User: A methionine sits on one of the target's helices, where the binder's sheet lies against it. The target is the NIF system FeS cluster assembly NifU C-terminal domain-containing protein from Actinomycetes, and the binder is a 91-residue minibinder.

Target sequence: MSAATDGPVIDQALSSFSDMMAADGYVLSWTPAEAESIVVRIDATPEACADCLVPAPVMQAIMTQALAETPYSVDHVVLPSEAAHG

Starting binder: SIRRELKRIAREAYRANRKMILDFEFDGRPVRVQIFVVPNSVLVYAQLYRRESPGGRRLLASWLVEVRRENGRLVVTMTVYKEEPFEDEDQ

Predicted starting complex, target first:
Amino acid sequence: MSAATDGPVIDQALSSFSDMMAADGYVLSWTPAEAESIVVRIDATPEACADCLVPAPVMQAIMTQALAETPYSVDHVVLPSEAAHG
Amino acid sequence: SIRRELKRIAREAYRANRKMILDFEFDGRPVRVQIFVVPNSVLVYAQLYRRESPGGRRLLASWLVEVRRENGRLVVTMTVYKEEPFEDEDQ
């Protein structure tokens, strides 16, 4: 058991959401924040569907539920700076 | 109504317990549904778009539907994230 952030647990919990974002051309990554929280970053690929992007509050709600059986939470979501441009 | 159809889709998604993306039309308007499986529930995010959009789709409304089991019954909740006026029958 890791003494630090348990990345595989987080990756597994977020995998369904990550796969769905990838279908629309968005890449999910995360970094540890203070306590047992993470910051989730969403980056657009050149093929990203700008009209398809899930709003940050919705993303946070979904990921919060995905992590419900873990000790981790989402501090905030970082969106692409220019989704249409990529 | 679109809301009734989304709740029906969400209940079916709960029973299937399978992530997926659906694209269809409702009254000629494009609809995109994304189904997320999470512990103890299923979340369905739906986006309704304006008819014909030459430069791209314009979002008219979006909802998040949650289905979970409580005391042996399915409980369905719907949260509105965006809703511009459009023709719809609430029945």

What surrounds that methionine?

Reply: It is target M20, and it forms a hydrophobic patch with F17 and I62. The site also includes the acidic D19, D24, D51 and E69. All structures and outcomes here are computed, and none has been confirmed by experiment. Each trial mutates the parent, meaning the best binder so far.

User: Binder F36 packs against target F17, M20 and I62. Would the F36Y variant be predicted to bind less well than the parent?

Reply: No, about as well, so the parent stays. Tyrosine reaches the same target residues, which suggests that the ring does the work and the hydroxyl is merely tolerated.

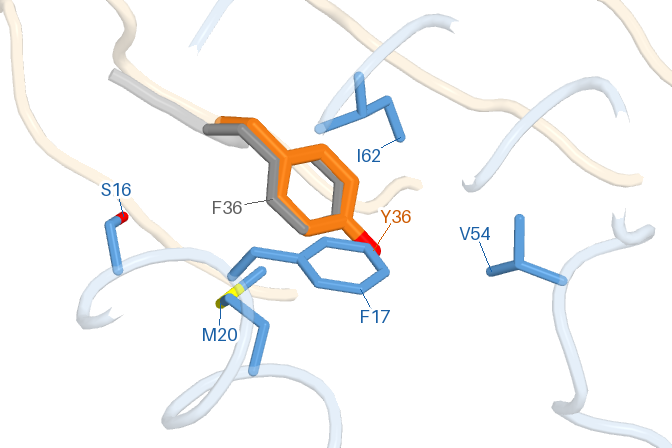
F36Y near target S16, F17, M20, V54 and I62, with the old side chain gray, the new one orange and target residues blue. Dashes in these pictures mark polar contacts in a single prediction; the text counts only contacts that most of the models share.

User: Is predicted binding gained or reduced with F36M, which takes the ring out of that patch?

Reply: Reduced, and the mutation is dropped. Methionine touches target S16, M20 and I62 but misses F17, while binder I21 loses target M20. A flexible chain may fill this space less reliably than a ring.

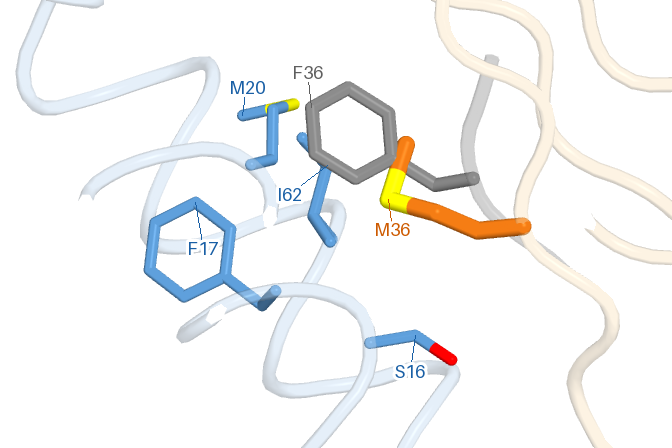
F36M beside target S16, F17, M20 and I62.

User: On the binder's fourth strand, L64 rests on target I62, and E66 only grazes target Q65. How is the computed thermodynamic favourability of binding affected by L64M with E66D?

Reply: It is essentially unaffected, and neither is kept. Binder M64 still meets target I62, while binder D66 has no lasting contact. Both mutations preserve the chemical character, which may explain the tolerance.

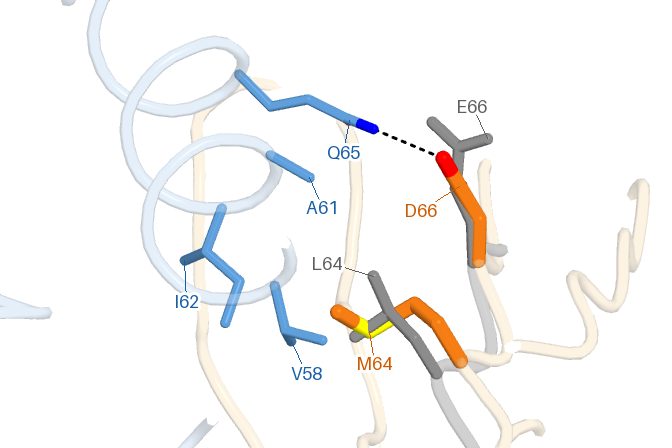
L64M and E66D near target V58, A61, I62 and Q65.

User: Determine whether modelled binding rises after F36V, at the position facing target F17, M20 and I62.

Reply: No, it falls sharply, so the binder keeps F36. The predicted pose is too uncertain to read contacts from. Valine is probably too short to span the patch.

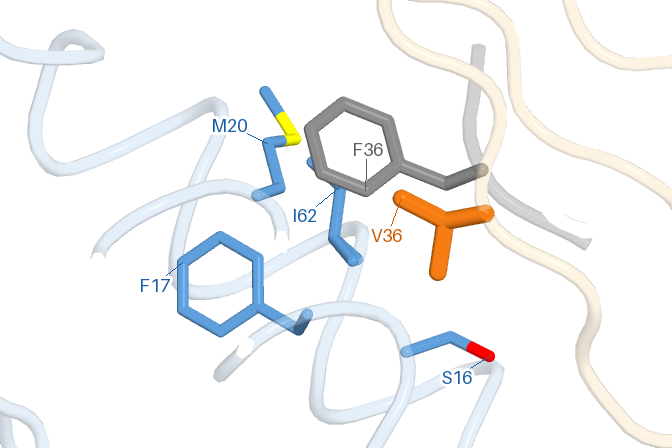
F36V with target S16, F17, M20 and I62.

User: Binder P39, in a loop, lies against target A66 and E69. Would P39I, combined with F36M in the hydrophobic patch, be expected to bind less well than the parent?

Reply: No, about as well, and the parent stays. Binder M36 now reaches target F17 as well as S16, M20 and I62. Binder I39 touches target E69, and the backbone of binder V37 hydrogen-bonds to target S16. Since F36M alone does worse, P39I seems to compensate, perhaps by letting the strand settle differently.

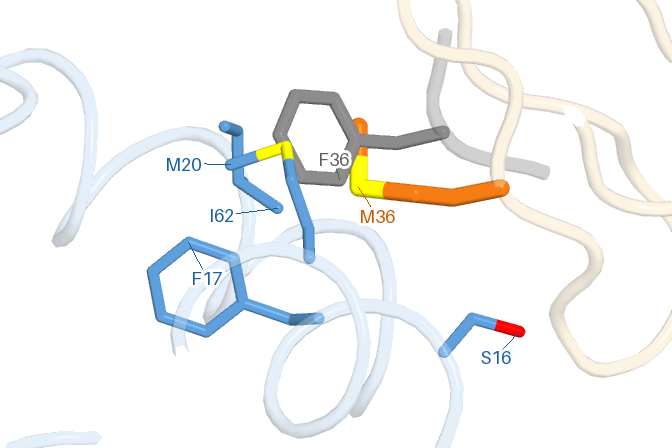
F36M, from the pair with P39I, near target S16, F17, M20 and I62.

User: A16, in the binder's first helix, has no stable contact with the target. Is binding gained or reduced with A16I?

Reply: Gained, in the prediction, and this becomes the parent. Isoleucine makes no stable contact either. Elsewhere, the backbone of binder V37 bonds to target S16 and binder E66 meets target Q65, while binder R32 loses its salt bridge to target D24. The contacts don't clearly explain the gain, though a larger side chain might improve the binder's own packing.

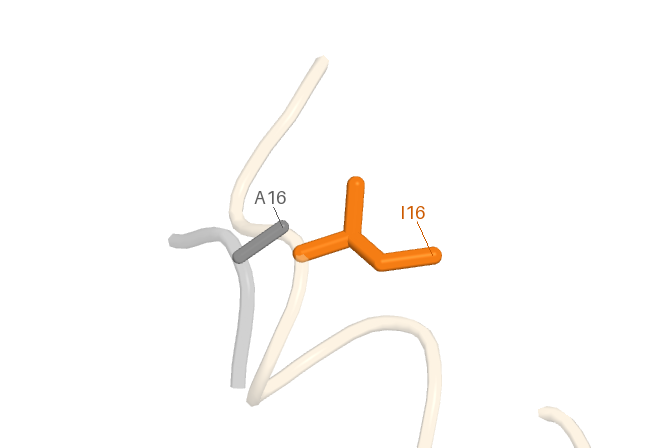
A16I, with no target residue close enough to be drawn.

User: Binder P30, on the second strand, has no regular target partner, and binder N40 hydrogen-bonds to target E69 from a loop. How do P30L and N40H affect the predicted favourability of binding?

Reply: It goes up, and both join A16I in the parent. Histidine keeps the bond to target E69, and leucine stays off the interface. Binder R32 regains its salt bridge to target D24 and binder Q47 meets target C52, although the binder's recent V37 and E66 contacts lapse. Either mutation, or both, could be responsible.

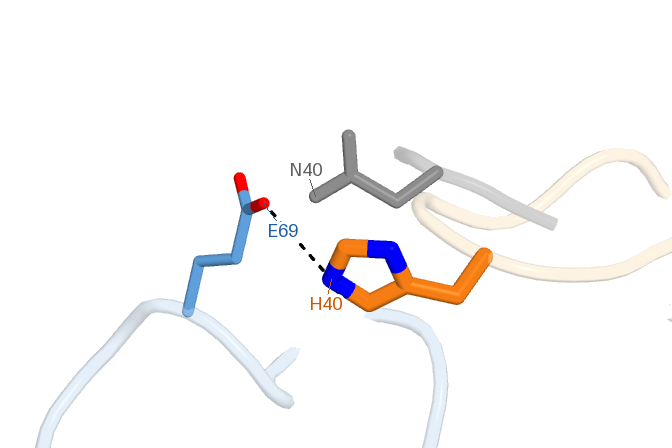
N40H beside target E69.

User: Binder P39 sits against target A66 and E69 in this parent. Determine whether predicted binding rises after P39K.

Reply: No, it falls steeply, and proline stays. No reliable pose emerges, so contacts offer no explanation. Despite the nearby acid, lysine may suit this loop poorly, having neither proline's rigidity nor the compact nonpolar surface that proline and isoleucine share.

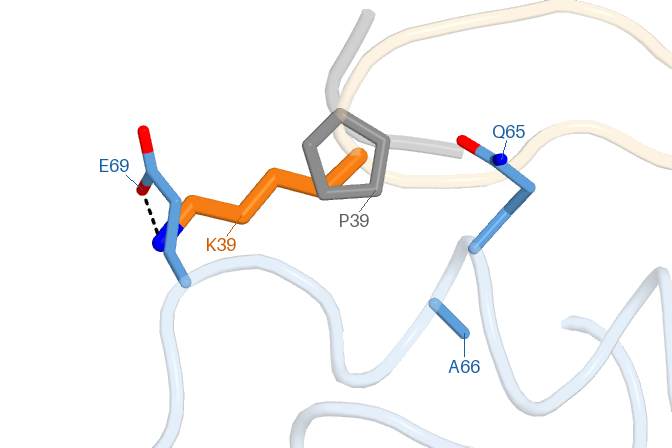
P39K near target Q65, A66 and E69.

User: Binder Y49, on the third strand, hydrogen-bonds to the backbone of target D51, while binder F36 covers target F17, M20 and I62. Would F36V with Y49F bind less well than the parent?

Reply: Yes, far less well by prediction, and both are dropped. Valine reaches only target S16 and M20. Binder F49, lacking the hydroxyl, loses the hydrogen bond and leans on target C52. F36V alone is very costly in the starting design, so it may account for much of this; the share of Y49F is unknown.

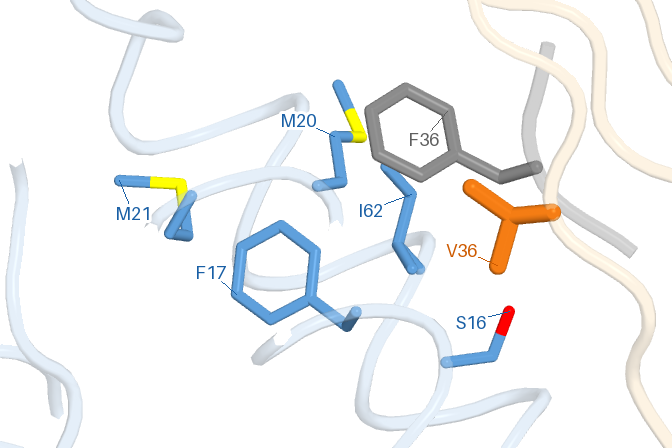
F36V, from the pair with Y49F, near target S16, F17, M20, M21 and I62.

User: Binder Q34, on the second strand, touches target M20, and binder P39 touches target A66 and E69. Is modelled binding gained or reduced with Q34L and P39S?

Reply: Greatly reduced, so the parent stands. Leucine still meets target M20, and the serine backbone hydrogen-bonds to target Q65, but proline's packing is gone. So are the parent's salt bridge from binder R57 to target D51 and its hydrogen bond from binder E66 to target Q65. A looser loop or the loss of glutamine's polar tip could be the cause.

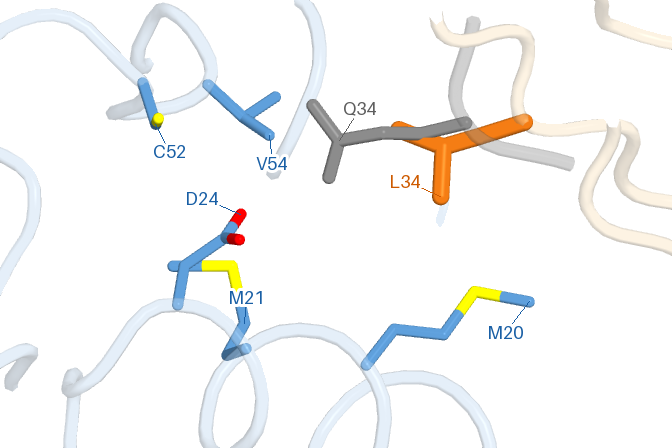
Q34L among target M20, M21, D24, C52 and V54.

User: Binder I35 only brushes target M20, and Q47, on the binder's third strand, rests on target C52. What do I35V and Q47V do to the computed favourability of binding?

Reply: It goes down a long way, and neither is kept. Binder V35 still brushes target M20, but binder V47 loses target C52, and the bridge from binder R57 to target D51 again disappears. Lost reach toward that target loop is a plausible reason, though neither mutation is tested alone.

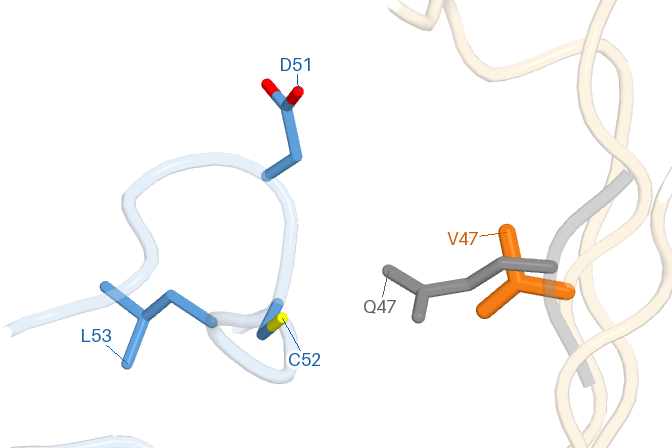
Q47V near target D51, C52 and L53.

User: Binder I21, on the first strand, and binder Q34 both press on target M20. Determine whether expected binding rises after I21V with Q34V.

Reply: No, it falls heavily, and the parent is unchanged. Binder V34 still contacts target M20, but binder V21 hardly reaches it. Binder Q47 and R57 also lose target C52 and D51, respectively. Shortening both side chains may shift how the sheet sits on the target.

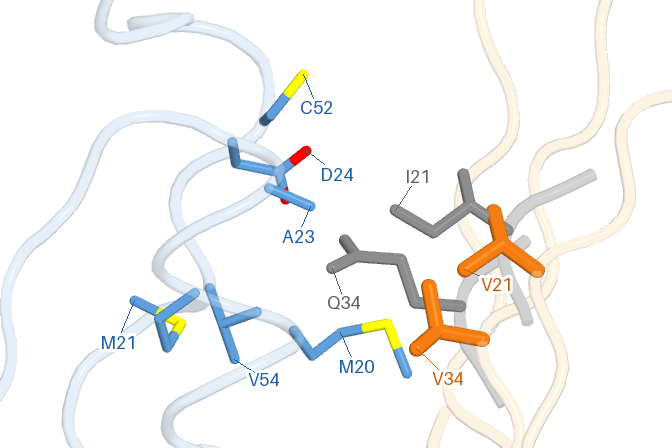
I21V and Q34V near target M20, M21, A23, D24, C52 and V54.

User: Binder L43, on the third strand, lies against target I62 and Q65. Would the L43F variant bind less well than the parent?

Reply: No, it is predicted to bind better, and L43F is carried forward. Phenylalanine keeps the same partners. Target Q65 gains a hydrogen bond with the backbone of binder P39 and loses the one with binder E66. The broader ring probably covers this part of the target helix more fully.

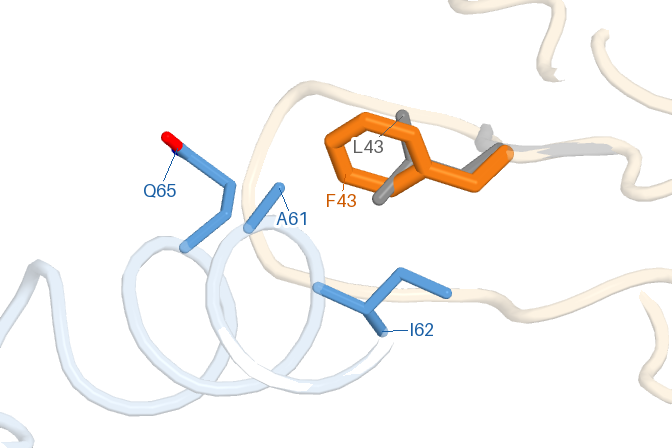
L43F beside target A61, I62 and Q65.

User: Binder F36 now contacts target F17, M20, M21 and I62. In this parent, is predicted binding gained or reduced with F36V?

Reply: Reduced by a wide margin, so phenylalanine remains. Valine touches only target S16 and M20, and binder K19 and I21 lose their hold on target M20. The improvements elsewhere apparently cannot replace a large side chain here.

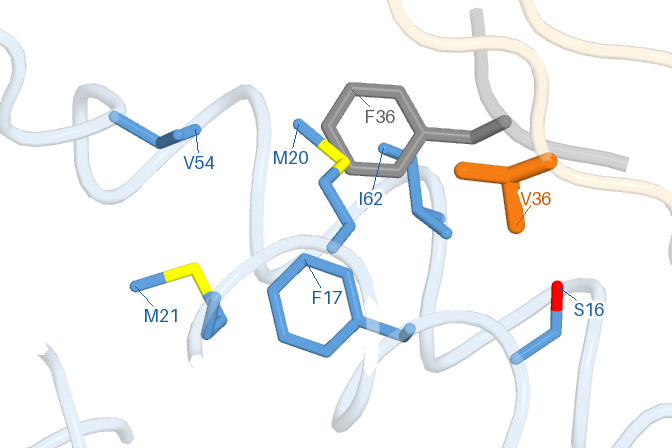
F36V among target S16, F17, M20, M21, V54 and I62.

User: Binder I21 leans on target M20. How is the modelled favourability of binding affected by I21Y?

Reply: It goes down, and isoleucine stays. Tyrosine leaves target M20 to hydrogen-bond with target D24 and touch target C52. Binder R32 loses both of those partners, and binder K19 loses its salt bridge to target D19. Tyrosine seems to displace the arginine, and the new contacts evidently don't repay the losses.

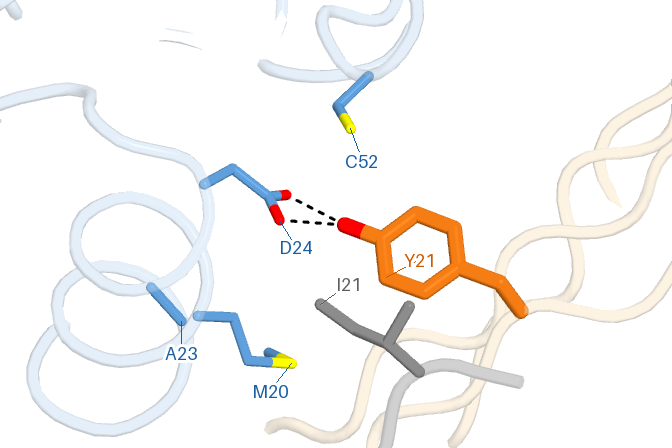
I21Y near target M20, A23, D24 and C52.

User: Binder K19, in a loop, pairs with target D19 and touches target M20. Binder R32, on the second strand, pairs with target D24 and touches target C52. Determine whether computed binding rises after K19L with R32H.

Reply: No, it falls sharply, and both are dropped. Leucine packs against target S16, D19 and M20, and histidine keeps target C52, but both salt bridges vanish. Binder Q34 gains a hydrogen bond to target D24, which apparently cannot replace the charge pairing. The cost of each mutation alone is unknown.

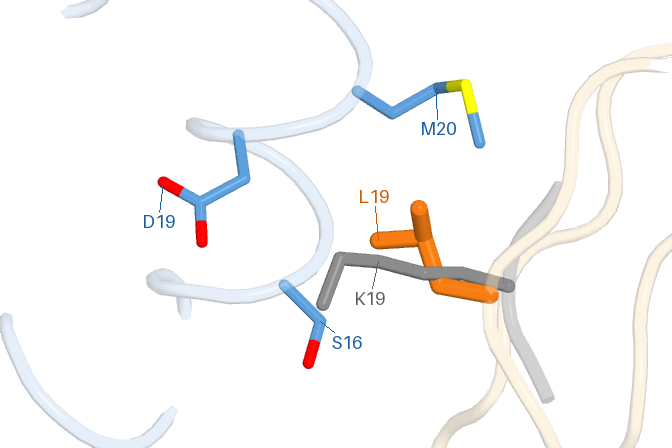
K19L beside target S16, D19 and M20.

User: Which design is best overall?

Reply: The one carrying A16I, P30L, N40H and L43F. It is predicted to bind far better than the start, and its interface is modelled with confidence.

Final binder: SIRRELKRIAREAYRINRKMILDFEFDGRLVRVQIFVVPHSVFVYAQLYRRESPGGRRLLASWLVEVRRENGRLVVTMTVYKEEPFEDEDQ

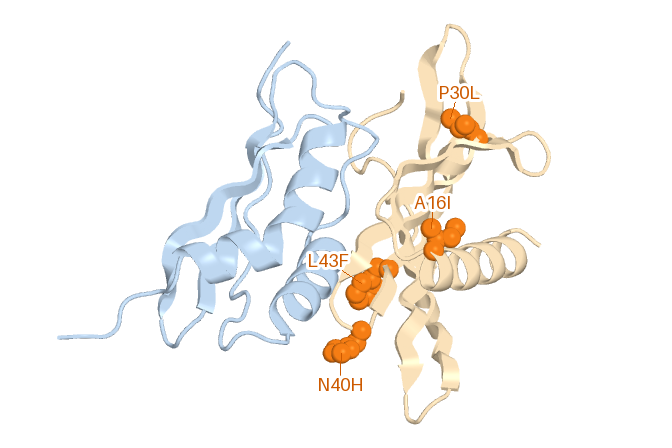
The whole final complex, with the target pale blue, the binder pale orange and side chains that differ from the start as orange spheres.

User: What does this target want from a binder?

Reply: The predictions favour large hydrophobic side chains in the middle. Binder position 36 does best with phenylalanine or tyrosine against target F17, M20 and I62, while methionine depends on context. Phenylalanine at binder 43 improves on leucine against target I62 and Q65, and isoleucine at binder 21 suits target M20.

Around the rim, they favour positive charges at binder 19, 32 and 57, facing target D19, D24 and D51. The best design also has hydrogen bonds from binder H40 and Y49, long polar side chains at Q34 and Q47, and proline at 39, though most of this evidence comes from paired mutations or contacts alone. Isoleucine at binder 16 appears to help from outside the interface.

The binder changes to avoid are valine at 36, tyrosine at 21 and lysine at 39, along with combinations that shorten the side chains meeting target M20 and C52 or give up the salt bridges.